# Mutating a minibinder against Anaerosolibacter CheY

The starting design was a 93-residue helical minibinder modelled against the chemotaxis response regulator CheY from Anaerosolibacter.

Target sequence: MENRDVIIVNDSKFETRILKDILFKLGMNPLISDEYMILRDIKHHRPFMVIVNYILEDSTGDRIIEEIKRKAPKTVCILSSSNLLLMKDFSSSPIDQIMKTPITIDKMKEILKGYLPKKNNQCIKCGKIIQDDFNICPYCGTQLKIRA

Starting binder sequence: SRRRRRRRRRRILRKLVKNPELRKAAIDAIINLEKNGYPKDMVKYVIKKIEKGDKEIIVDVLDWVLDNPLDDDEASKFIEKLLKEAEELLEEE

Structure prediction before any mutation:
């Protein structure tokens, strides 16, 4: 089964709630962690992606991503911020992408599609991201295409 | 610490969540976020949850606004003042 686990590390309950709902609507399995538990949660869940906020309680998200990448170098690590951040300011960091919050469903979809390993599209009825070779949506049963 | 301060603040907000002025302030803050670029679909989602009486989203919104004050937002200043007054009343606990 394709890995759809996405761990959220954000010190705001509001932002966490919104991102969890967006990810769920797009067919991901959102999981909540924090800066203190993230390394253990990475080992346990082995997620496809981690979204780490830049501002945290005791650290910054770029430093957390450095630790994550040392233990799980293949895990996609997104740095999120409500402020405009530029990748050039993090050139020595193993950050895969910066994401400005609040994020829309459409922009989160574009980010996810860029990192999912198989070619994918969005179900026209339920909106979940699905593998492009499916004829029928595995979530809602809608017929997606007539030929393989 | 920021963690202890946030826990205390959220505890006070939970005690005040039934206050209709706080619910209105949460809605006003979300509407003001839209003016500053918060996506319309998320604004509708949040307001709907507040109107259904989701107490945790009201607390979550107010807590977020207090950490992310908008430049010209009278609502966040009102929320801070109300929280400070409630803190003084609850000090005896």
């Amino acid at each position: 089964m394709e890995n759809r686990d996405v761990i959220i590390v954000n010190d705001s309950k509001f932002e966490t709630r919104i991102l969890k709902d967006i990810l769920f609507k797009l067919g991901m399995n959102p999981l909540i962690s924090d800066e203190y538990m993230i390394l253990r949660d990475i080992k346990h869940h082995r997620p496809f992606m981690v979204i780490v906020n830049y501002i945290l309680e005791d650290s910054t998200g770029d430093r957390i991503i450095e630790e994550i990448k040392r233990k799980a170098p293949k895990t996609v690590c997104i740095l999120s911020s409500s402020n405009l951040l530029l990748m050039k300011d993090f050139s020595s960091s193993p950050i895969d992408q910066i994401m400005k919050t609040p994020i829309t469903i459409d922009k989160m979809k574009e980010i996810l599609k860029g990192y999912l390993p198989k070619k994918n599209n969005q179900c026209i009825k339920c909106g979940k991201i699905i593998q492009d070779d499916f004829n029928i949506c595995p979530y809602c049963g809608t017929q997606l295409k007539i030929r393989a | 610490s920021r963690r202890r301060r946030r826990r205390r603040r959220r505890r006070i907000l939970r005690k005040l969540v039934k206050n209709p002025e706080l619910r209105k302030a949460a809605i006003d803050a979300i509407i003001n976020l839209e003016k500053n670029g918060y996506p319309k679909d998320m604004v509708k989602y949040v307001i709907k949850k507040i109107e259904k009486g989701d107490k945790e989203i009201i607390v979550d919104v107010l807590d977020w606004v207090l950490d992310n004050p908008l430049d010209d937002d009278e609502a966040s200043k009102f929320i801070e003042k109300l929280l400070k007054e409630a803190e003084e009343l609850l000090e005896e606990e």

The binder's third and fourth helices lay against a target helix bearing Phe14, Arg17, Ile18 and Asp21, while arginines in its first helix reached target Asp11 and Glu57. All structures and effects on binding described here were computed, not measured. Each candidate was made from, and compared with, the baseline, the best design up to that point.

## Valine 46 to tyrosine

Against the starting design, this candidate was predicted to bind far more tightly. In the binder's third helix, Val46 had touched only target Phe14. Tyrosine kept that contact, packed against target Arg17 and hydrogen-bonded to target Asp21. The pose shifted, bringing binder Leu33 onto target Ile18 and Pro102. A ring tipped with a hydroxyl probably suited this mixed aromatic and charged patch, and the candidate became the baseline.

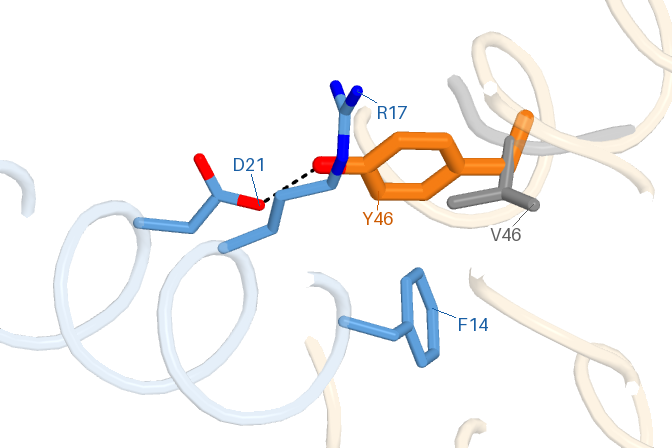
Valine 46 (gray) to tyrosine (orange) beside target Phe14, Arg17 and Asp21 (blue), with the old binder laid onto the new pose. Each close-up shows one of several predicted models, with close polar atoms joined by dashes; the text follows the consensus of the predictions, so the two can differ.

## Leucine 33 to tyrosine

This mutation undermined the predicted interaction. In the second helix, tyrosine touched the same target residues as leucine had: Phe14, Ile18 and Pro102. However, binder Trp64 lost its packing on the latter two, suggesting that the larger ring crowded its neighbor. Leucine was retained.

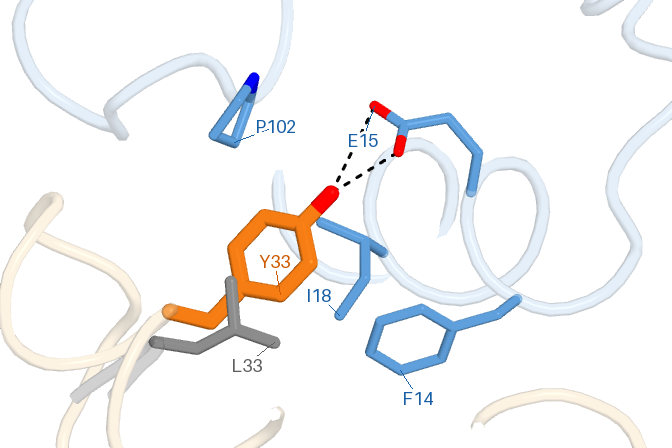
Leucine 33 to tyrosine, with target Phe14, Glu15, Ile18 and Pro102.

## Arginine 2 to tryptophan, proline 39 to tryptophan, valine 61 to tyrosine and asparagine 68 to histidine

The binder bearing these mutations was predicted to engage the target far less tightly than the baseline. His68, in a loop, gained hydrogen bonds to target Glu15 and Thr101, while Trp2 gave up the salt bridge to target Asp11. Binder Ile30 and Leu33 also lost hydrophobic contacts. The added bulk may have disturbed the fit, but no single mutation could be blamed, and none was kept.

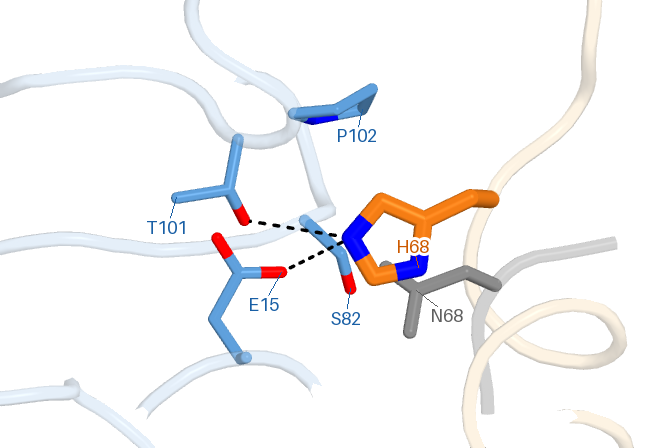
Asparagine 68 to histidine, with target Glu15, Ser82, Thr101 and Pro102.

## Isoleucine 30 to valine

Taken on its own, this mutation appeared neutral for predicted binding. Ile30, in the second helix, had packed against target Phe14, which the shorter valine only grazed. That contact evidently contributed little, and the baseline stood.

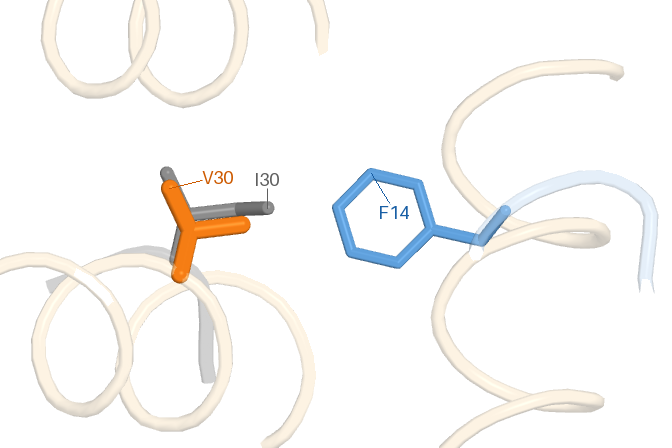
Isoleucine 30 to valine, with target Phe14.

## Arginine 2 to alanine, arginine 10 to glutamate, tyrosine 38 to glutamate and aspartate 41 to glutamate

Relative to the baseline, this candidate was predicted to bind far more weakly. It could not be placed reliably on the target, so its contacts were unknown. Binder Tyr38 had packed against target Ile18 and Ile22 and hydrogen-bonded to Asp21. A negative charge would plausibly suit that hydrophobic and acidic patch poorly, although this was not tested separately. The set was discarded.

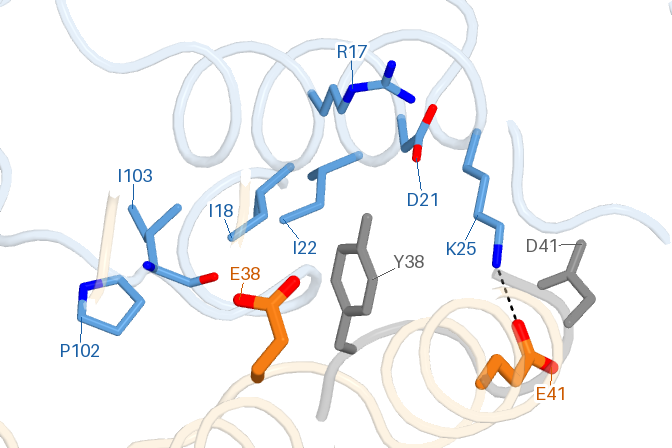
Tyrosine 38 and aspartate 41 to glutamate, with target Arg17, Ile18, Asp21, Ile22, Lys25, Pro102 and Ile103.

## Aspartate 41 to lysine

The charge reversal weakened the modelled interaction. Asp41, in the third helix, had formed a salt bridge with target Lys25. Lysine made no lasting contact, and binder Pro39 also left Lys25. Replacing attraction with repulsion was the likely cause, and aspartate stayed.

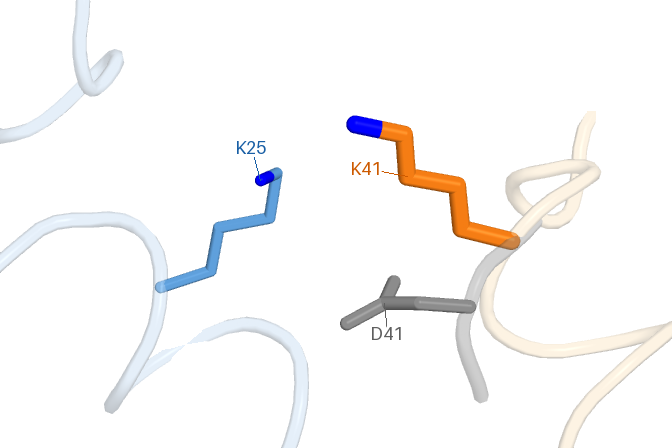
Aspartate 41 to lysine, with target Lys25.

## Tyrosine 46 to alanine

The binder bearing alanine was expected to hold the target far less tightly than the baseline. Ala46 still touched target Phe14 but reached neither Arg17 nor Asp21. The pose shifted, and binder Tyr38 and Trp64 lost their hydrogen bonds to the target. Tyr46, which was retained, thus seemed to position the wider interface.

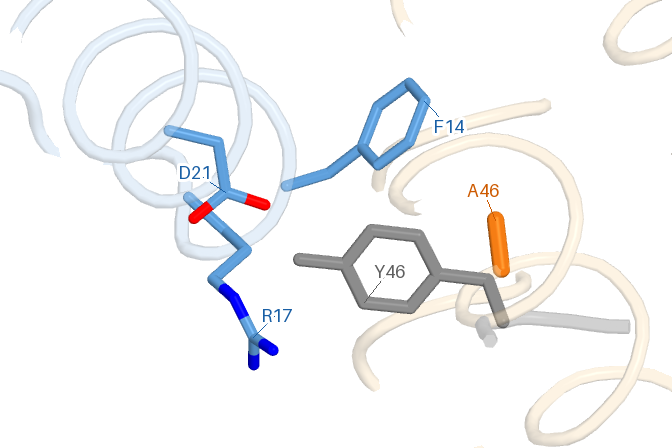
Tyrosine 46 to alanine, with target Phe14, Arg17 and Asp21.

## Methionine 42 to leucine

By itself, this mutation appeared to favor binding in the prediction. Met42, in the third helix, had packed against target Asp21, and leucine added contact with target Lys25. Its branched, less flexible side chain may have fitted better against the nonpolar stems of these charged residues. This candidate became the baseline.

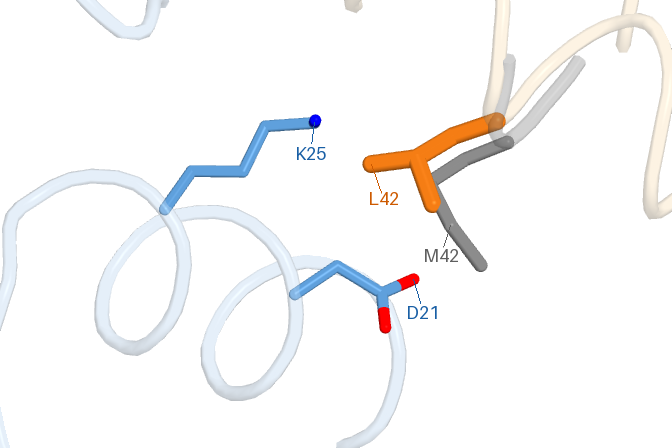
Methionine 42 to leucine, with target Asp21 and Lys25.

## Asparagine 36 to arginine, tyrosine 38 to isoleucine, isoleucine 57 to phenylalanine and tryptophan 64 to tyrosine

Compared with the baseline, this candidate was predicted to bind more tightly. In the fourth helix, Phe57 packed against target Phe14, whereas isoleucine had only brushed Arg17. Arg36, in the second helix, reached target Pro102. Tyr64 stayed on target Phe14 and Glu15 but lacked tryptophan's hydrogen bond to Glu15 and its packing on Ile18 and Pro102. Ile38 made only glancing contacts, losing the hydrogen bond to target Asp21.

Elsewhere, binder Pro39 gained packing on target Ile105, and binder Arg3 a salt bridge to target Glu57. Better packing may have outweighed the lost hydrogen bonds, but no mutation could be credited individually. All four entered the baseline.

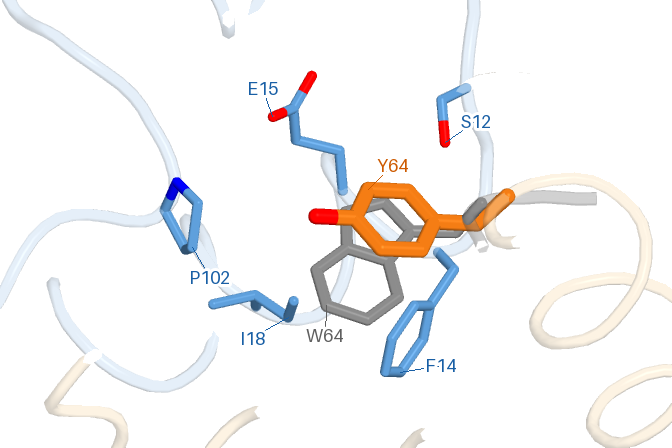
Tryptophan 64 to tyrosine, with target Ser12, Phe14, Glu15, Ile18 and Pro102.

## Arginine 2 to phenylalanine, arginine 3 to tyrosine, arginine 6 to tyrosine and glycine 37 to threonine

These mutations severely undermined the predicted interaction. The first helix lost its salt bridges to target Asp11 and Glu57, and the aromatic replacements made little contact. The pose shifted, placing loop residue Thr37 on target Phe14 and taking binder Leu33 off it. Either the lost charges or a less flexible loop could have been responsible. The baseline was unchanged.

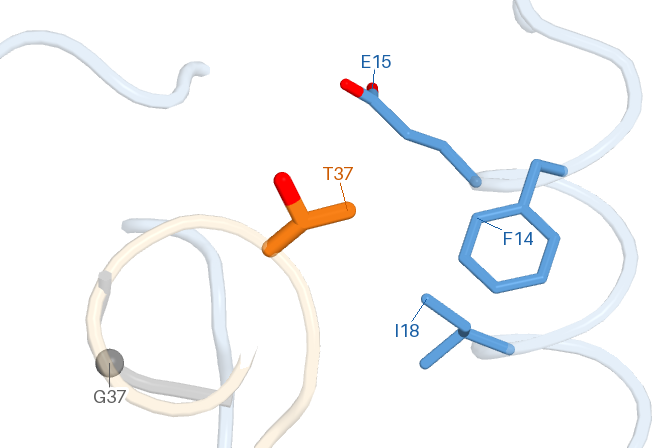
Glycine 37 to threonine, with target Phe14, Glu15 and Ile18 and the old binder laid onto the new pose.

## Arginine 3 to alanine, leucine 42 to tyrosine, aspartate 60 to tyrosine and tyrosine 64 to lysine

The binder bearing this set was predicted to engage far more weakly than the baseline, and no dependable pose emerged. Lys64 removed a ring that had lain against target Phe14, and Tyr42 added bulk where leucine had met target Asp21 and Lys25. Both were plausible but untested causes. The set was dropped.

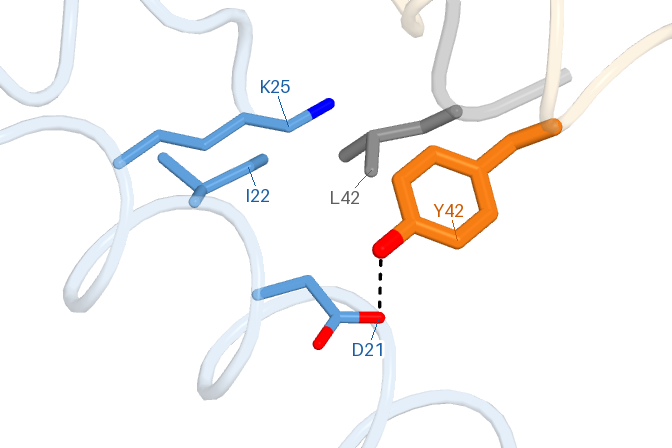
Leucine 42 to tyrosine, with target Asp21, Ile22 and Lys25.

## Arginine 2 to phenylalanine, proline 39 to leucine, tyrosine 46 to glutamate and lysine 49 to asparagine

Taken together, these mutations appeared to disfavor predicted binding strongly, leaving the pose uncertain. Asn49 removed a positive charge near target Arg17, but Glu46 replaced the central ring with an acid near target Asp21. Given the alanine result, the loss of Tyr46 was a likely contributor. None was carried forward.

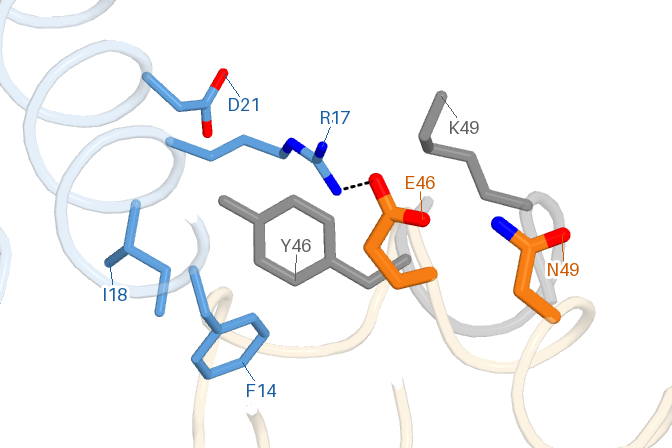
Tyrosine 46 to glutamate and lysine 49 to asparagine, with target Phe14, Arg17, Ile18 and Asp21.

## Isoleucine 30 to leucine

This candidate and the baseline were predicted to bind about equally. Leucine packed against target Phe14 as isoleucine had. Together with the valine result, this suggested tolerance for different aliphatic shapes. Isoleucine remained.

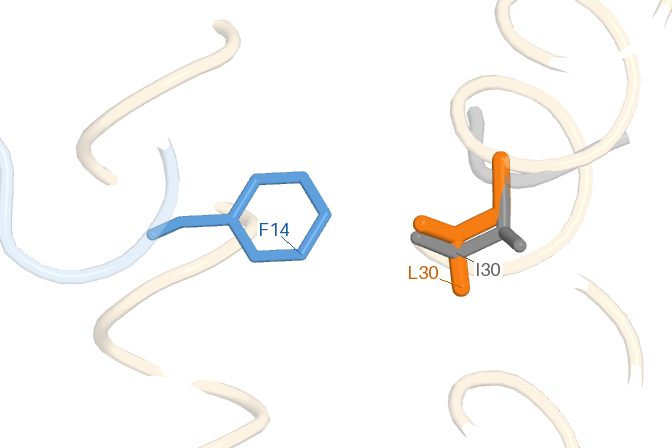
Isoleucine 30 to leucine, with target Phe14.

## Arginine 2 to methionine

The mutation left the modelled interaction essentially undisturbed. Methionine kept the packing on target Ile55 but lost the salt bridge to Asp11 and the contact with Glu57. That bridge seemed dispensable, perhaps because binder Arg6 also paired with target Asp11. The baseline stood.

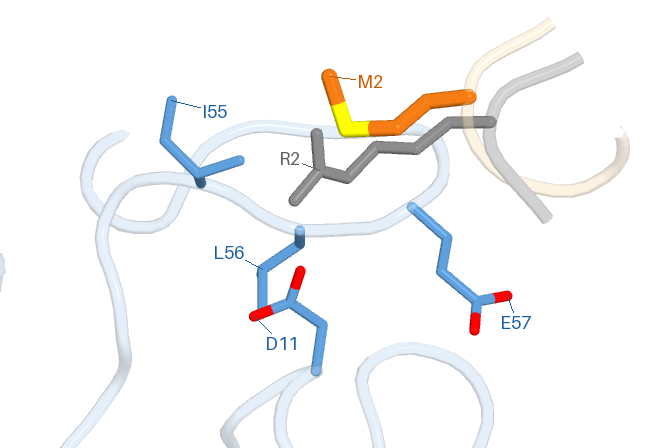
Arginine 2 to methionine, with target Asp11, Ile55, Leu56 and Glu57.

## Arginine 6 to histidine

The binder bearing histidine was expected to engage about as tightly as the baseline. His6 exchanged the salt bridge to target Asp11 for a hydrogen bond to target Glu57, which lost its bridge to binder Arg3. Polar contacts here seemed interchangeable, and arginine was kept.

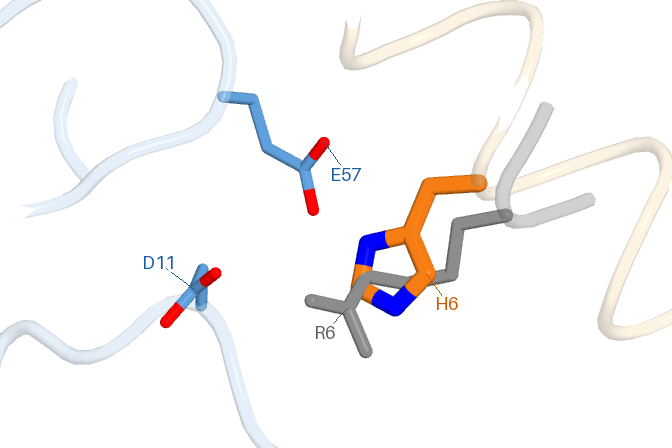
Arginine 6 to histidine, with target Asp11 and Glu57.

## Tyrosine 46 to arginine

On its own, this mutation appeared strongly unfavorable for predicted binding. Arginine formed a salt bridge with target Asp21 but lost the packing on Phe14 and Arg17. Binder Asp41 and Leu42 also lost hold of target Lys25. Charge pairing apparently could not replace the ring, so tyrosine stayed.

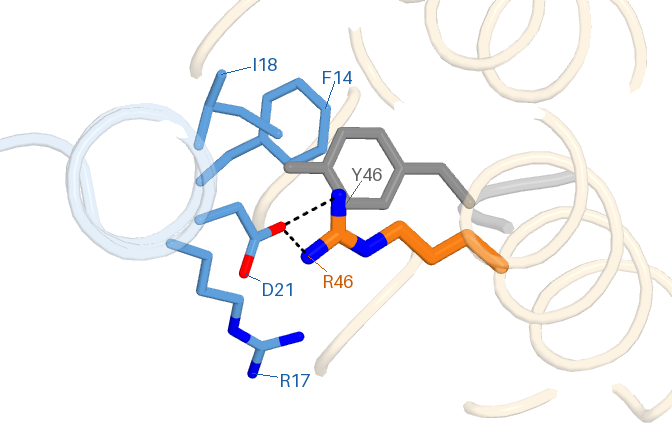
Tyrosine 46 to arginine, with target Phe14, Arg17, Ile18 and Asp21.

## Isoleucine 30 to asparagine, leucine 42 to histidine, aspartate 60 to tyrosine and valine 61 to leucine

Against the baseline, this candidate was predicted to bind far more weakly. Asn30 lost contact with target Phe14, and His42 touched target Ile22 instead of Asp21 and Lys25. Tyr60 and Leu61 kept their predecessors' contacts. Placing polar side chains at hydrophobic positions may have been costly, but the effects were not separated. The set was rejected.

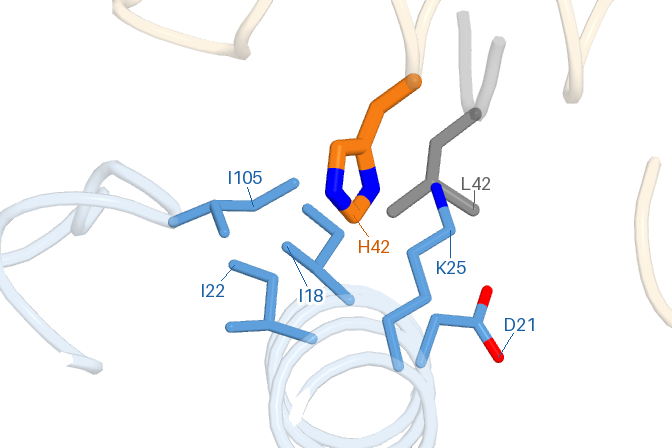
Leucine 42 to histidine, with target Ile18, Asp21, Ile22, Lys25 and Ile105.

## The final design

The best design carried Arg36, Ile38, Leu42, Tyr46, Phe57 and Tyr64. It had a confidently modelled interface and was predicted to bind far more tightly than the starting design.

Final binder sequence: SRRRRRRRRRRILRKLVKNPELRKAAIDAIINLEKRGIPKDLVKYYIKKIEKGDKEFIVDVLDYVLDNPLDDDEASKFIEKLLKEAEELLEEE

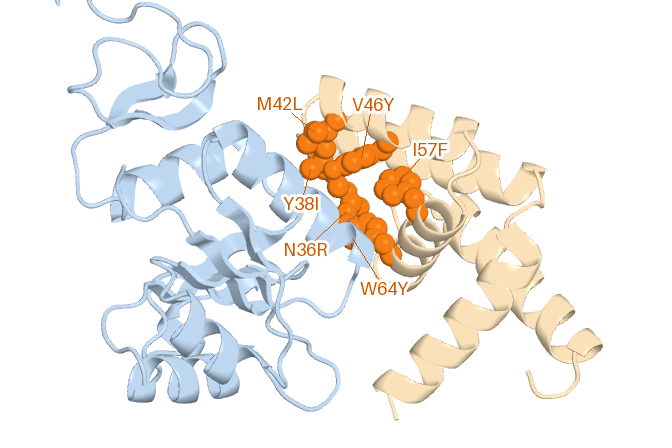
The final complex, with the target in pale blue, the binder in pale orange and the mutated side chains as orange spheres.

## What the predictions favor

The predictions favored a binder that surrounds target Phe14 with hydrophobic side chains. Tyrosine at binder position 46 mattered most, packing against target Phe14 and Arg17 while hydrogen-bonding to Asp21; valine, alanine and arginine all fared far worse. Binder Leu33, Phe57, Val61 and Tyr64 also lined Phe14, although Phe57 and Tyr64 were introduced only as part of a set. Position 30 accepted isoleucine, valine or leucine.

Near target Lys25, the predictions favored leucine at binder position 42 and aspartate at 41. Arg2 and Arg6 could each be replaced singly, but a set removing both along with Arg3 fared badly. The changes to avoid were losing the ring at 46, enlarging Leu33 to tyrosine and placing a positive charge at 41. New hydrogen bonds or salt bridges did not rescue predicted binding in candidates that lost packing around target Phe14.